The target is a PqqD family protein from Hyphomicrobiales.

Target sequence: MLDLSTMVKKSAAQVSCVLNEEVAVLNVERALYFGLQGVGAYVWDRLEEPRSVAEICDDVLANFDVPPDVCQRDVMGFLDSLSEAGLIETVRA

Starting nanobody, numbered sequentially along the chain: QVQLQESGGGLVQPGGSLRLSCAASGSLSSFSTIGWYRQAPGKQRELVAAIFRLGADAYADSVKGRFTISRDNAKNTVYLQMNSLKPEDTAVYYCTARPSYEEDPYWGQGTQVTVSS

Structure prediction before any mutation:
Amino acid sequence: MLDLSTMVKKSAAQVSCVLNEEVAVLNVERALYFGLQGVGAYVWDRLEEPRSVAEICDDVLANFDVPPDVCQRDVMGFLDSLSEAGLIETVRA
Amino acid sequence: QVQLQESGGGLVQPGGSLRLSCAASGSLSSFSTIGWYRQAPGKQRELVAAIFRLGADAYADSVKGRFTISRDNAKNTVYLQMNSLKPEDTAVYYCTARPSYEEDPYWGQGTQVTVSS
Repeated sequence: MLDLSTMVKKSAAQVSCVLNEEVAVLNVERALYFGLQGVGAYVWDRLEEPRSVAEICDDVLANFDVPPDVCQRDVMGFLDSLSEAGLIETVRA
Repeated sequence: QVQLQESGGGLVQPGGSLRLSCAASGSLSSFSTIGWYRQAPGKQRELVAAIFRLGADAYADSVKGRFTISRDNAKNTVYLQMNSLKPEDTAVYYCTARPSYEEDPYWGQGTQVTVSS
């Protein structure tokens, strides 16, 4: 379960590239394809280095016009989905 | 509490197309994940396609390029366009919607898709 202090980064089990203005991410072990656009592609780009959930939320708030509570809910839900799909790794404090 | 109702299933020949629809009794824009799973006889239910928050979607590799998930928030409806259908696509297709990442998803009743000549 993620919280604001949880550090996340891209998993070693994924490959990704930009394809037709979309970030394509493949989990090579599960044969699942993910297409990321908009805010999702932006968040993904931030995860080359470990980031806390709070930092990711702050970055989204600085670059997109969204309410803070909506941002936190949506970022956390998105990151949880990526973690369940094996596309990111989480670190607990 | 949220009801999901699928439609658009049926019998189709290999290479054909179908469009599945899923109408929701509540607003789909508030859900963290919406999508489609399928279950063939004797097999486990598997993810076909899903829309996540923040502009992300997912597809099983076996359907990527042939199936397209979309939604119409004004109609509270999610669609699955299925092209180039194959016999192995035969299954009951279920619409799903998850309110938040901590909650179990709601499921529809399912619609049968049969691909046979």

All structures and binding effects described here are computed predictions, not measurements.

## Mutant 1: D57→T

Predicted binding of the target improves after D57→T in CDR2. The starting nanobody has no reliable placement on the target, whereas the mutant docks with a main-chain hydrogen bond between its T57 and target G35, a strand residue. Aspartate has the same backbone groups, so the benefit may come from removing a negative charge near target E22. This mutant becomes the parent, the design on which further swaps are made and judged.

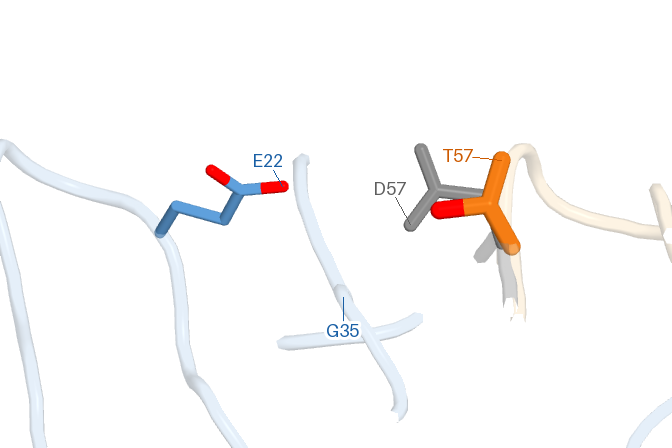
D57→T near target E22 and G35, with the old side chain gray, the new one orange and target residues blue. Here and below, any dashes link polar atoms that lie close in one sampled model; a bond that most other predictions lack is treated as absent in the text.

## Mutant 2: S32→N

Relative to the parent, the predicted outcome for S32→N in CDR1 is a gain. Serine makes no consistent contact, while the longer asparagine reaches G77 on a target helix, where the absence of a side chain leaves room for a close approach. Binder T33 also gains a hydrogen bond to target S81, binder Y101 meets target E84, and binder E102 bonds to the backbone of target M1. N32 is carried forward.

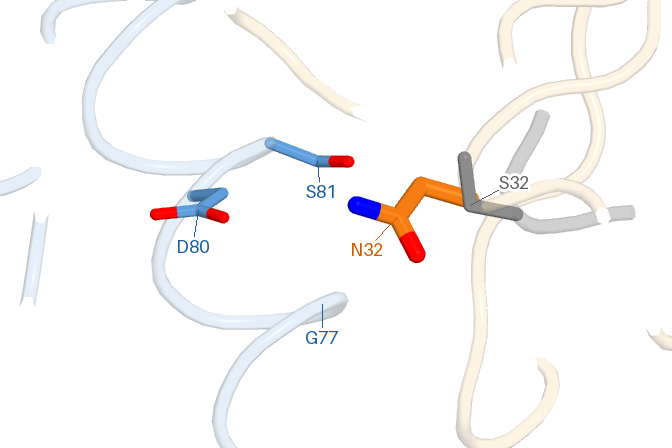
S32→N beside target G77, D80 and S81.

## Mutant 3: T33→S/A56→N

T33→S/A56→N is predicted to weaken binding greatly. In the parent, T33 in CDR1 hydrogen-bonds to target S81 and A56 in CDR2 rests against target F78; the mutant cannot be placed reliably. Serine retains a hydroxyl, so a larger, polar asparagine beside the aromatic ring is the more obvious suspect, but the swaps are not tested separately. Neither is kept.

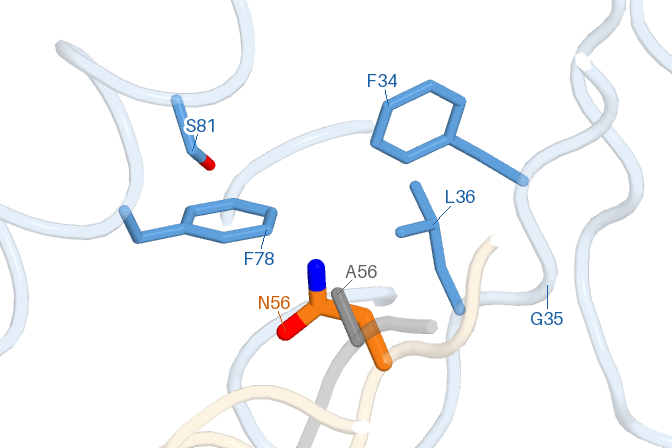
A56→N with target F34, G35, L36, F78 and S81.

## Mutant 4: F52→M/R53→G

Modelled binding deteriorates after F52→M/R53→G in CDR2. Methionine preserves the phenylalanine's contacts with target F34 and S81. Glycine, however, only grazes target F78, whereas arginine lies across target R73, D74, G77 and F78 and forms a salt bridge with D74. The binder's T33 also loses its bond to target S81, and its L47 leaves target L32. Removing the arginine probably costs more than is saved by relieving its repulsion with target R73. The parent stays.

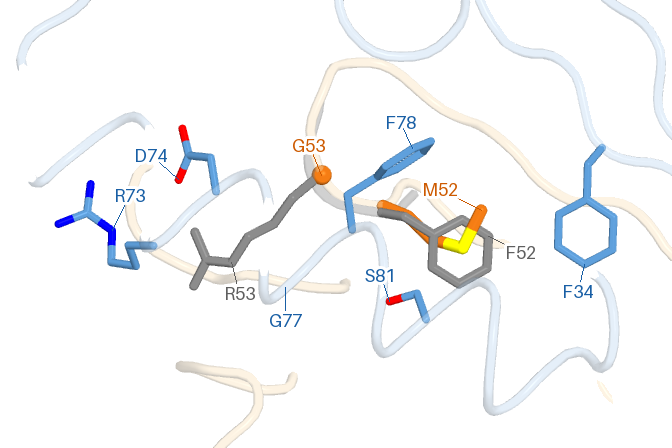
F52→M/R53→G with target F34, R73, D74, G77, F78 and S81.

## Mutant 5: T57→R/Y59→F

Against the parent, the computed outcome for T57→R/Y59→F is a wash. Both CDR2 positions keep their main-chain hydrogen bonds, 57 with target G35 and 59 with target Y33. This resembles the pairing of adjacent β-strands, which can accommodate different side chains provided the backbone stays in place. The swaps are not adopted.

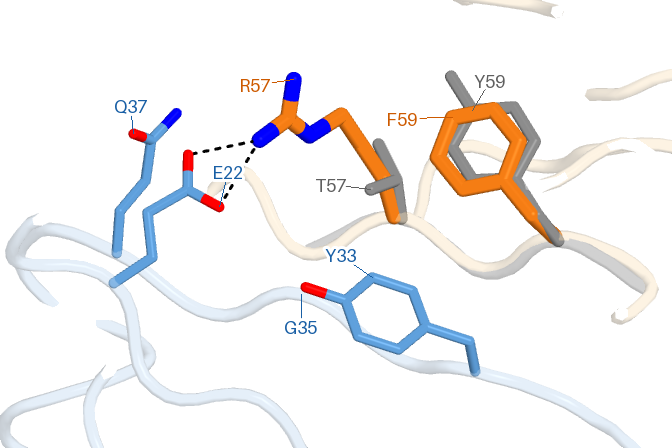
T57→R/Y59→F near target E22, Y33, G35 and Q37.

## Mutant 6: F52→R/L54→M

F52→R/L54→M sharply weakens predicted binding, and no dependable complex emerges. In the parent's CDR2, F52 sits against target F34 and S81, while L54 nestles among target V39, G40, D74, V75 and F78. One swap brings a charge to an aromatic contact, and the other replaces a compact, branched side chain with a longer, flexible one. Either could spoil the fit, and both are dropped.

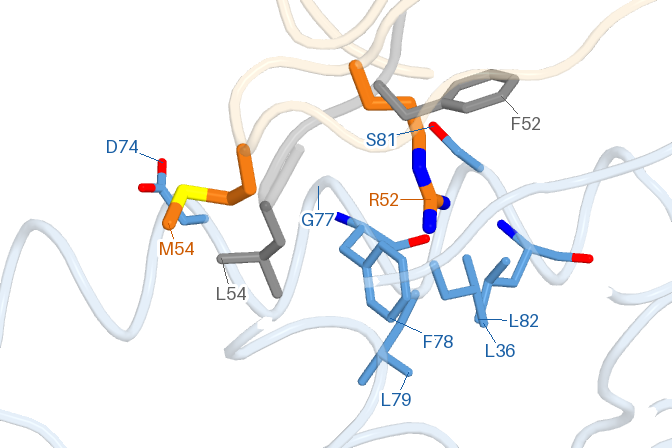
F52→R/L54→M laid onto the parent's pose, with target L36, D74, G77, F78, L79, S81 and L82.

## Mutant 7: A58→N

Predicted binding deteriorates severely after A58→N. The parent's A58 presses against target F34 and lies between the two CDR2 residues that pair with the target strand. With asparagine, the binder no longer has a well-defined position. The site probably offers too little room, or too nonpolar a surface, for an amide. Alanine is retained.

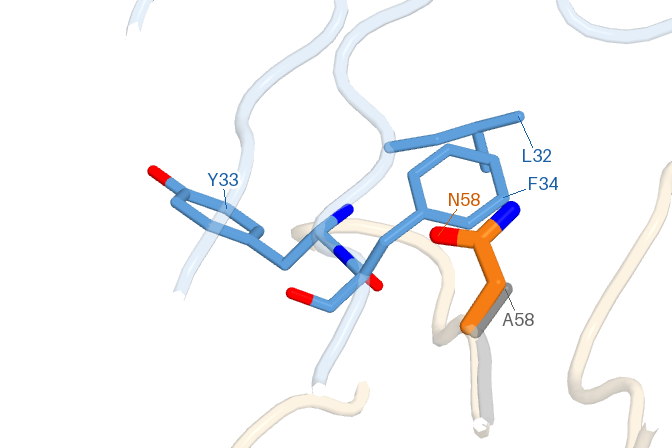
A58→N laid onto the parent's pose, beside target L32, Y33 and F34.

## Mutant 8: Y59→D

The predicted result of Y59→D, set against the parent, is a wash. Aspartate maintains the main-chain hydrogen bond to target Y33, and binder Y101 picks up a backbone hydrogen bond to target D80. That a small acid can stand in for tyrosine suggests the ring at 59 contributes little. The parent is unchanged.

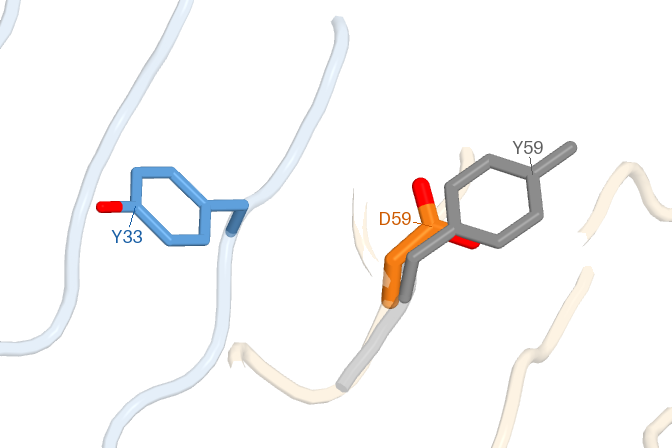
Y59→D next to target Y33.

## Mutant 9: S100→R

S100→R in CDR3 is predicted to strengthen binding. Serine has no lasting contact, but arginine reaches target M1. Binder N32 gains hydrogen bonds to target D80 and S81, and binder T33 gains one to target E84, although binder L54 slips from target V75 and binder Y101 stops resting against target D80. A long, positive side chain plausibly suits this area because the nearby helix is acidic. R100 joins the parent.

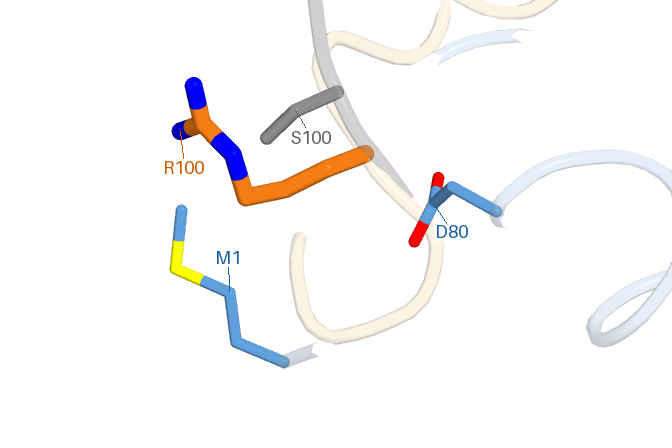
S100→R with target M1 and D80.

## Mutant 10: F52→Y/Y101→G

Computed binding improves after F52→Y/Y101→G. Tyrosine at 52 keeps the contacts with target F34 and S81. At 101 in CDR3, glycine gives up a backbone hydrogen bond to target D80 and contacts with target S83 and E84, and merely brushes target M1.

Binder N32 trades its earlier hydrogen bonds for ones to the backbone of target G77 and to target S81. Binder L54 regains target V75, while binder T33 loses its bond to target S81. Removing a bulky ring may let the loops settle better, though neither swap can be credited alone. Both are carried forward.

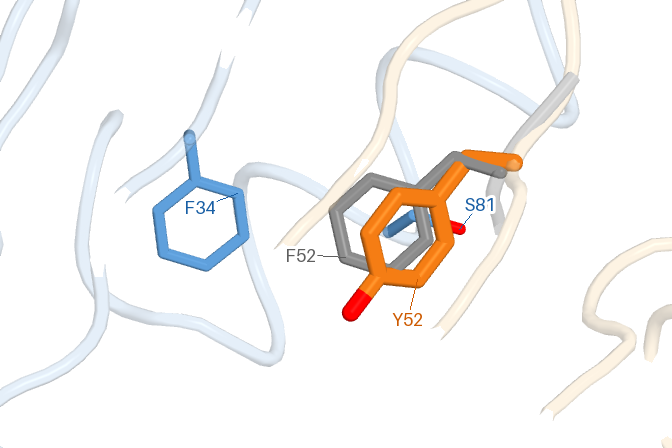
F52→Y against target F34 and S81.

## Mutant 11: R53→H/G101→W

Compared with the parent, the predicted outcome for R53→H/G101→W is a large loss. Histidine still touches target G77 and F78, but not R73 or D74, so the salt bridge disappears. Tryptophan reaches target E84, yet binder R98 loses its salt bridge to that residue, and binder N32 comes away from target G77. The shorter side chain at 53 and renewed bulk at 101 may both contribute. Neither swap is kept.

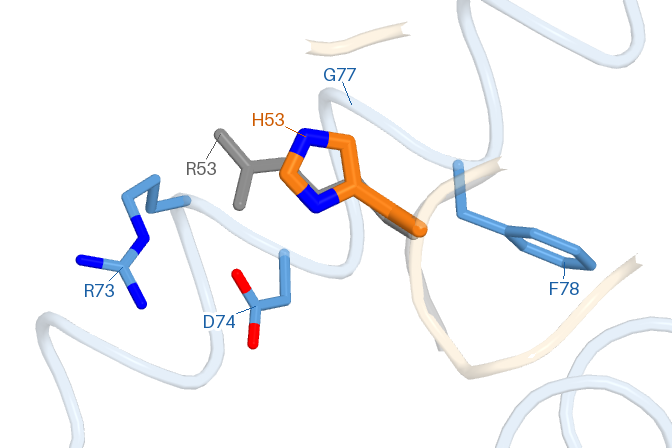
R53→H with target R73, D74, G77 and F78.

## Mutant 12: T57→A/R100→M

T57→A/R100→M greatly weakens modelled binding. Alanine keeps the main-chain bond to target G35. In the current parent, R100 lies against target M1 and M76, hydrogen-bonds to the backbone of target L2 and forms a salt bridge with target D80. Methionine can make neither polar interaction and touches target R73 instead, while binder N32 loses its bonds to target G77 and S81. Losing arginine is a plausible cause, but the swap at 57 may share the blame. The parent stands.

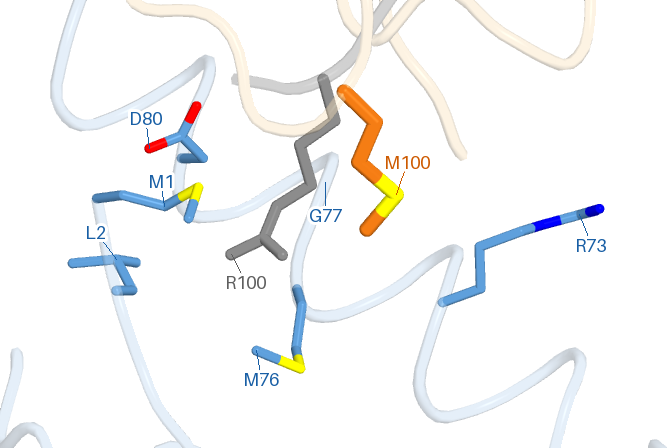
R100→M with target M1, L2, R73, M76, G77 and D80.

## Mutant 13: R53→Y/T57→A

Predicted binding deteriorates markedly after R53→Y/T57→A, and the binder cannot be docked with any certainty. Tyrosine offers bulk but cannot reproduce the parent's salt bridge between R53 and target D74. All three replacements of R53 have now accompanied losses, although always with a second swap, here the removal of threonine opposite target G35. The mutant is discarded.

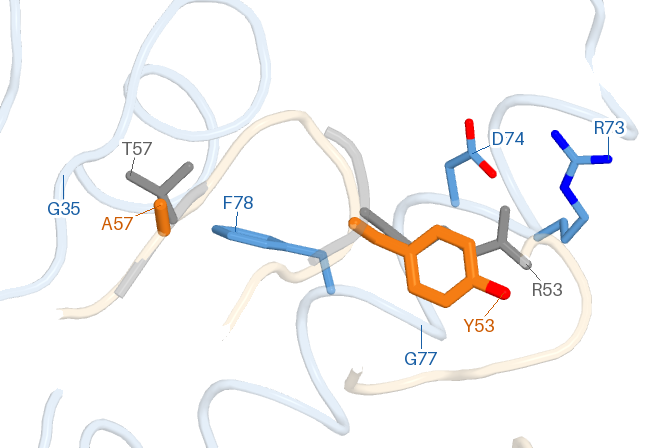
R53→Y/T57→A with target G35, R73, D74, G77 and F78.

## Mutant 14: L54→S

The computed outcome for L54→S is a heavy loss relative to the parent. Leucine fills the largely hydrophobic pocket formed by target V39, G40, D74, V75 and F78, and with serine no reliable complex is found. A small hydroxyl side chain would leave much of that space empty. Because this swap is made alone, it is good evidence that L54 anchors the modelled interface, and leucine stays.

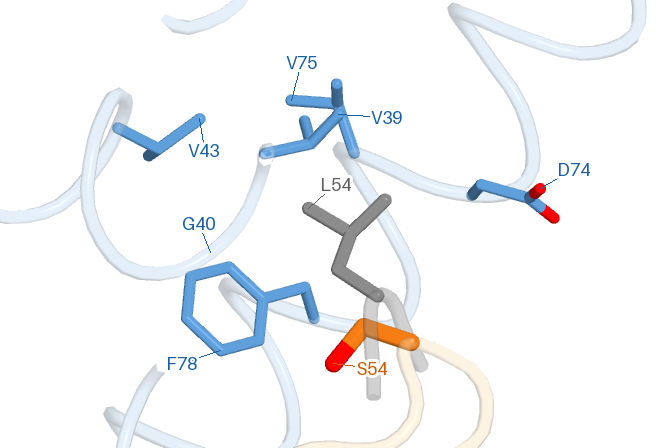
L54→S among target V39, G40, V43, D74, V75 and F78.

## Mutant 15: Y59→R

Y59→R is expected to weaken binding substantially. Arginine keeps the main-chain bond to target Y33 and even adds side-chain contact with it. Farther away, binder N32 loses its bonds to target G77 and S81, and binder R100 shifts from target M1 to R73, while binder T33 and R98 gain bonds to target S81. The local contacts do not explain the loss. Since phenylalanine and aspartate were tolerated in an earlier parent, arginine may shift the binder as a whole. Y59 is retained.

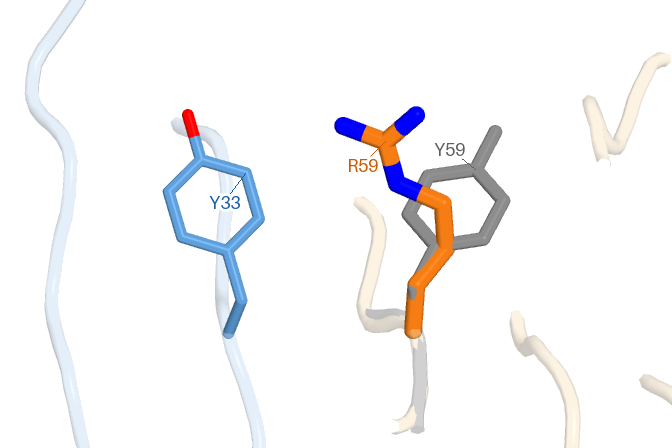
Y59→R beside target Y33.

## Mutant 16: T57→I

Modelled binding deteriorates steeply after T57→I. The main-chain bond to target G35 survives, but binder N32 loses its bonds to target G77 and S81, and binder R100 leaves target M1. Isoleucine is β-branched like threonine, so branching is not enough. Arginine was tolerated here while both alanine mutants fared poorly, which hints at a preference for a polar, non-acidic side chain, though no contact establishes why. T57 stays.

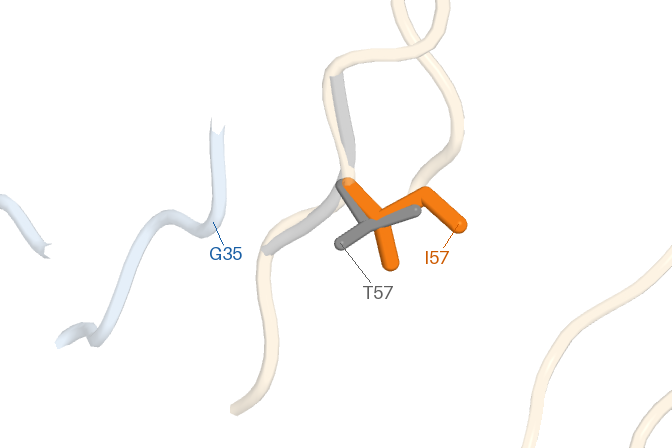
T57→I opposite target G35.

## Mutant 17: R98→A/R100→N

With the parent as reference, the predicted outcome for R98→A/R100→N is a loss. Alanine abandons the salt bridge with target E84. Asparagine still touches target M1 but lacks the arginine's links to target L2, M76 and D80. Binder N32 again loses its bonds to target G77 and S81, while binder T33 gains one to S81. Together the swaps strip CDR3 of the charges that complement the acidic helix, which probably explains the result. Neither is adopted.

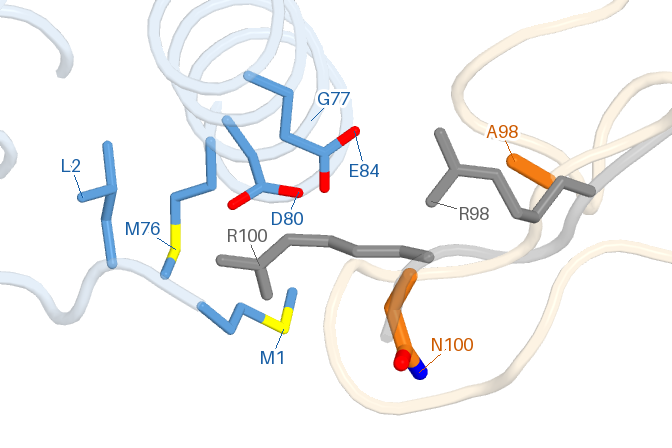
R98→A/R100→N with target M1, L2, M76, G77, D80 and E84.

## Mutant 18: G55→D/R98→K

G55→D/R98→K strengthens predicted binding to the target. Aspartate at 55 in CDR2, like the glycine before it, only skims target G35 and Q37. Lysine at 98 preserves the salt bridge with target E84, suggesting that either positive side chain can serve. The contacts are essentially unchanged, so they neither explain the gain nor show which swap supplies it. Both enter the parent.

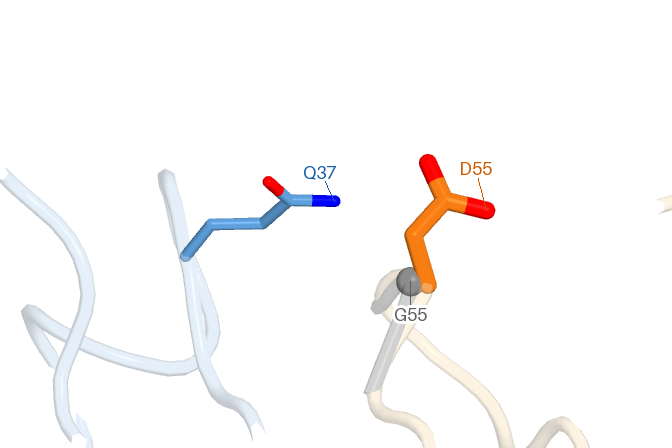
G55→D near target Q37.

## Mutant 19: Y52→H/Y59→I

Predicted binding remains comparable after Y52→H/Y59→I. Histidine keeps the contacts with target F34 and S81 and adds a hydrogen bond to S81. Isoleucine maintains the main-chain bond to target Y33, and binder A58 gains contact with target L32. An added hydrogen bond need not pay off, since polar groups must shed water to form it. The parent is retained.

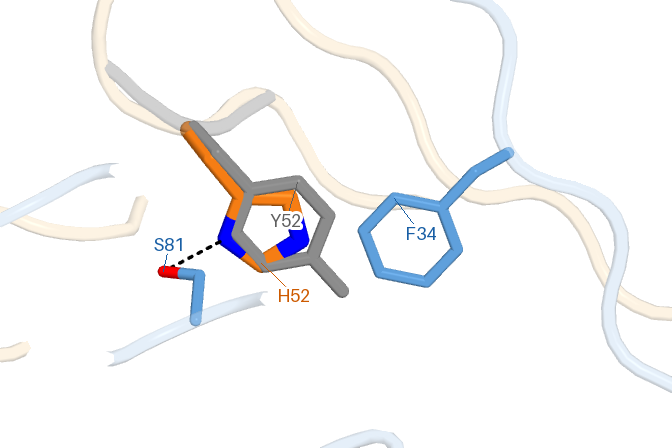
Y52→H against target F34 and S81.

## The final design

Mutant 18 is the best design overall, with a confidently modelled interface and far better predicted binding than the start. It carries S32→N/F52→Y/G55→D/D57→T/R98→K/S100→R/Y101→G.

Final sequence: QVQLQESGGGLVQPGGSLRLSCAASGSLSSFNTIGWYRQAPGKQRELVAAIYRLDATAYADSVKGRFTISRDNAKNTVYLQMNSLKPEDTAVYYCTAKPRGEEDPYWGQGTQVTVSS

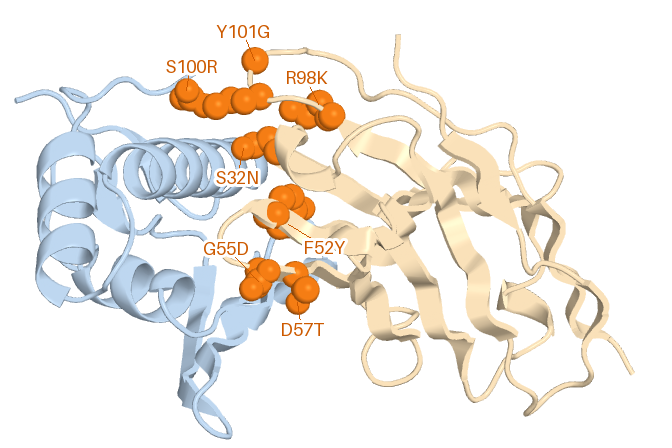
The final complex, with the target pale blue, the binder pale orange and side chains that differ from the start as orange spheres.

The predictions favor a binder that pairs with the target's strand while covering the neighboring helix. Along the strand, binder T57 and Y59 bond through their backbones to target G35 and Y33, supported by binder framework residues L47, D61 and K64 against target A31 to Y33. Threonine is the best-supported choice at binder position 57, while 59 accepts varied side chains.

The nonpolar center favors binder L54 in the pocket beside target F78, an uncharged ring at 52 against target F34, and small alanines at 56 and 58, with firmer evidence for 58. Along the helix, the models favor positive side chains opposite each acid: binder R53 with target D74, R100 with D80, and K98 or R98 with E84. Binder N32 adds hydrogen bonds to target G77 and S81, a link that is disrupted in several poorer mutants.

In the binder, the predictions argue against a small polar residue at 54, asparagine at 58, aspartate or isoleucine at 57, and arginine at 59. On the weaker evidence of paired swaps, they also discourage arginine at 52, bulk at 101, and removing the positive charges that face the acidic helix.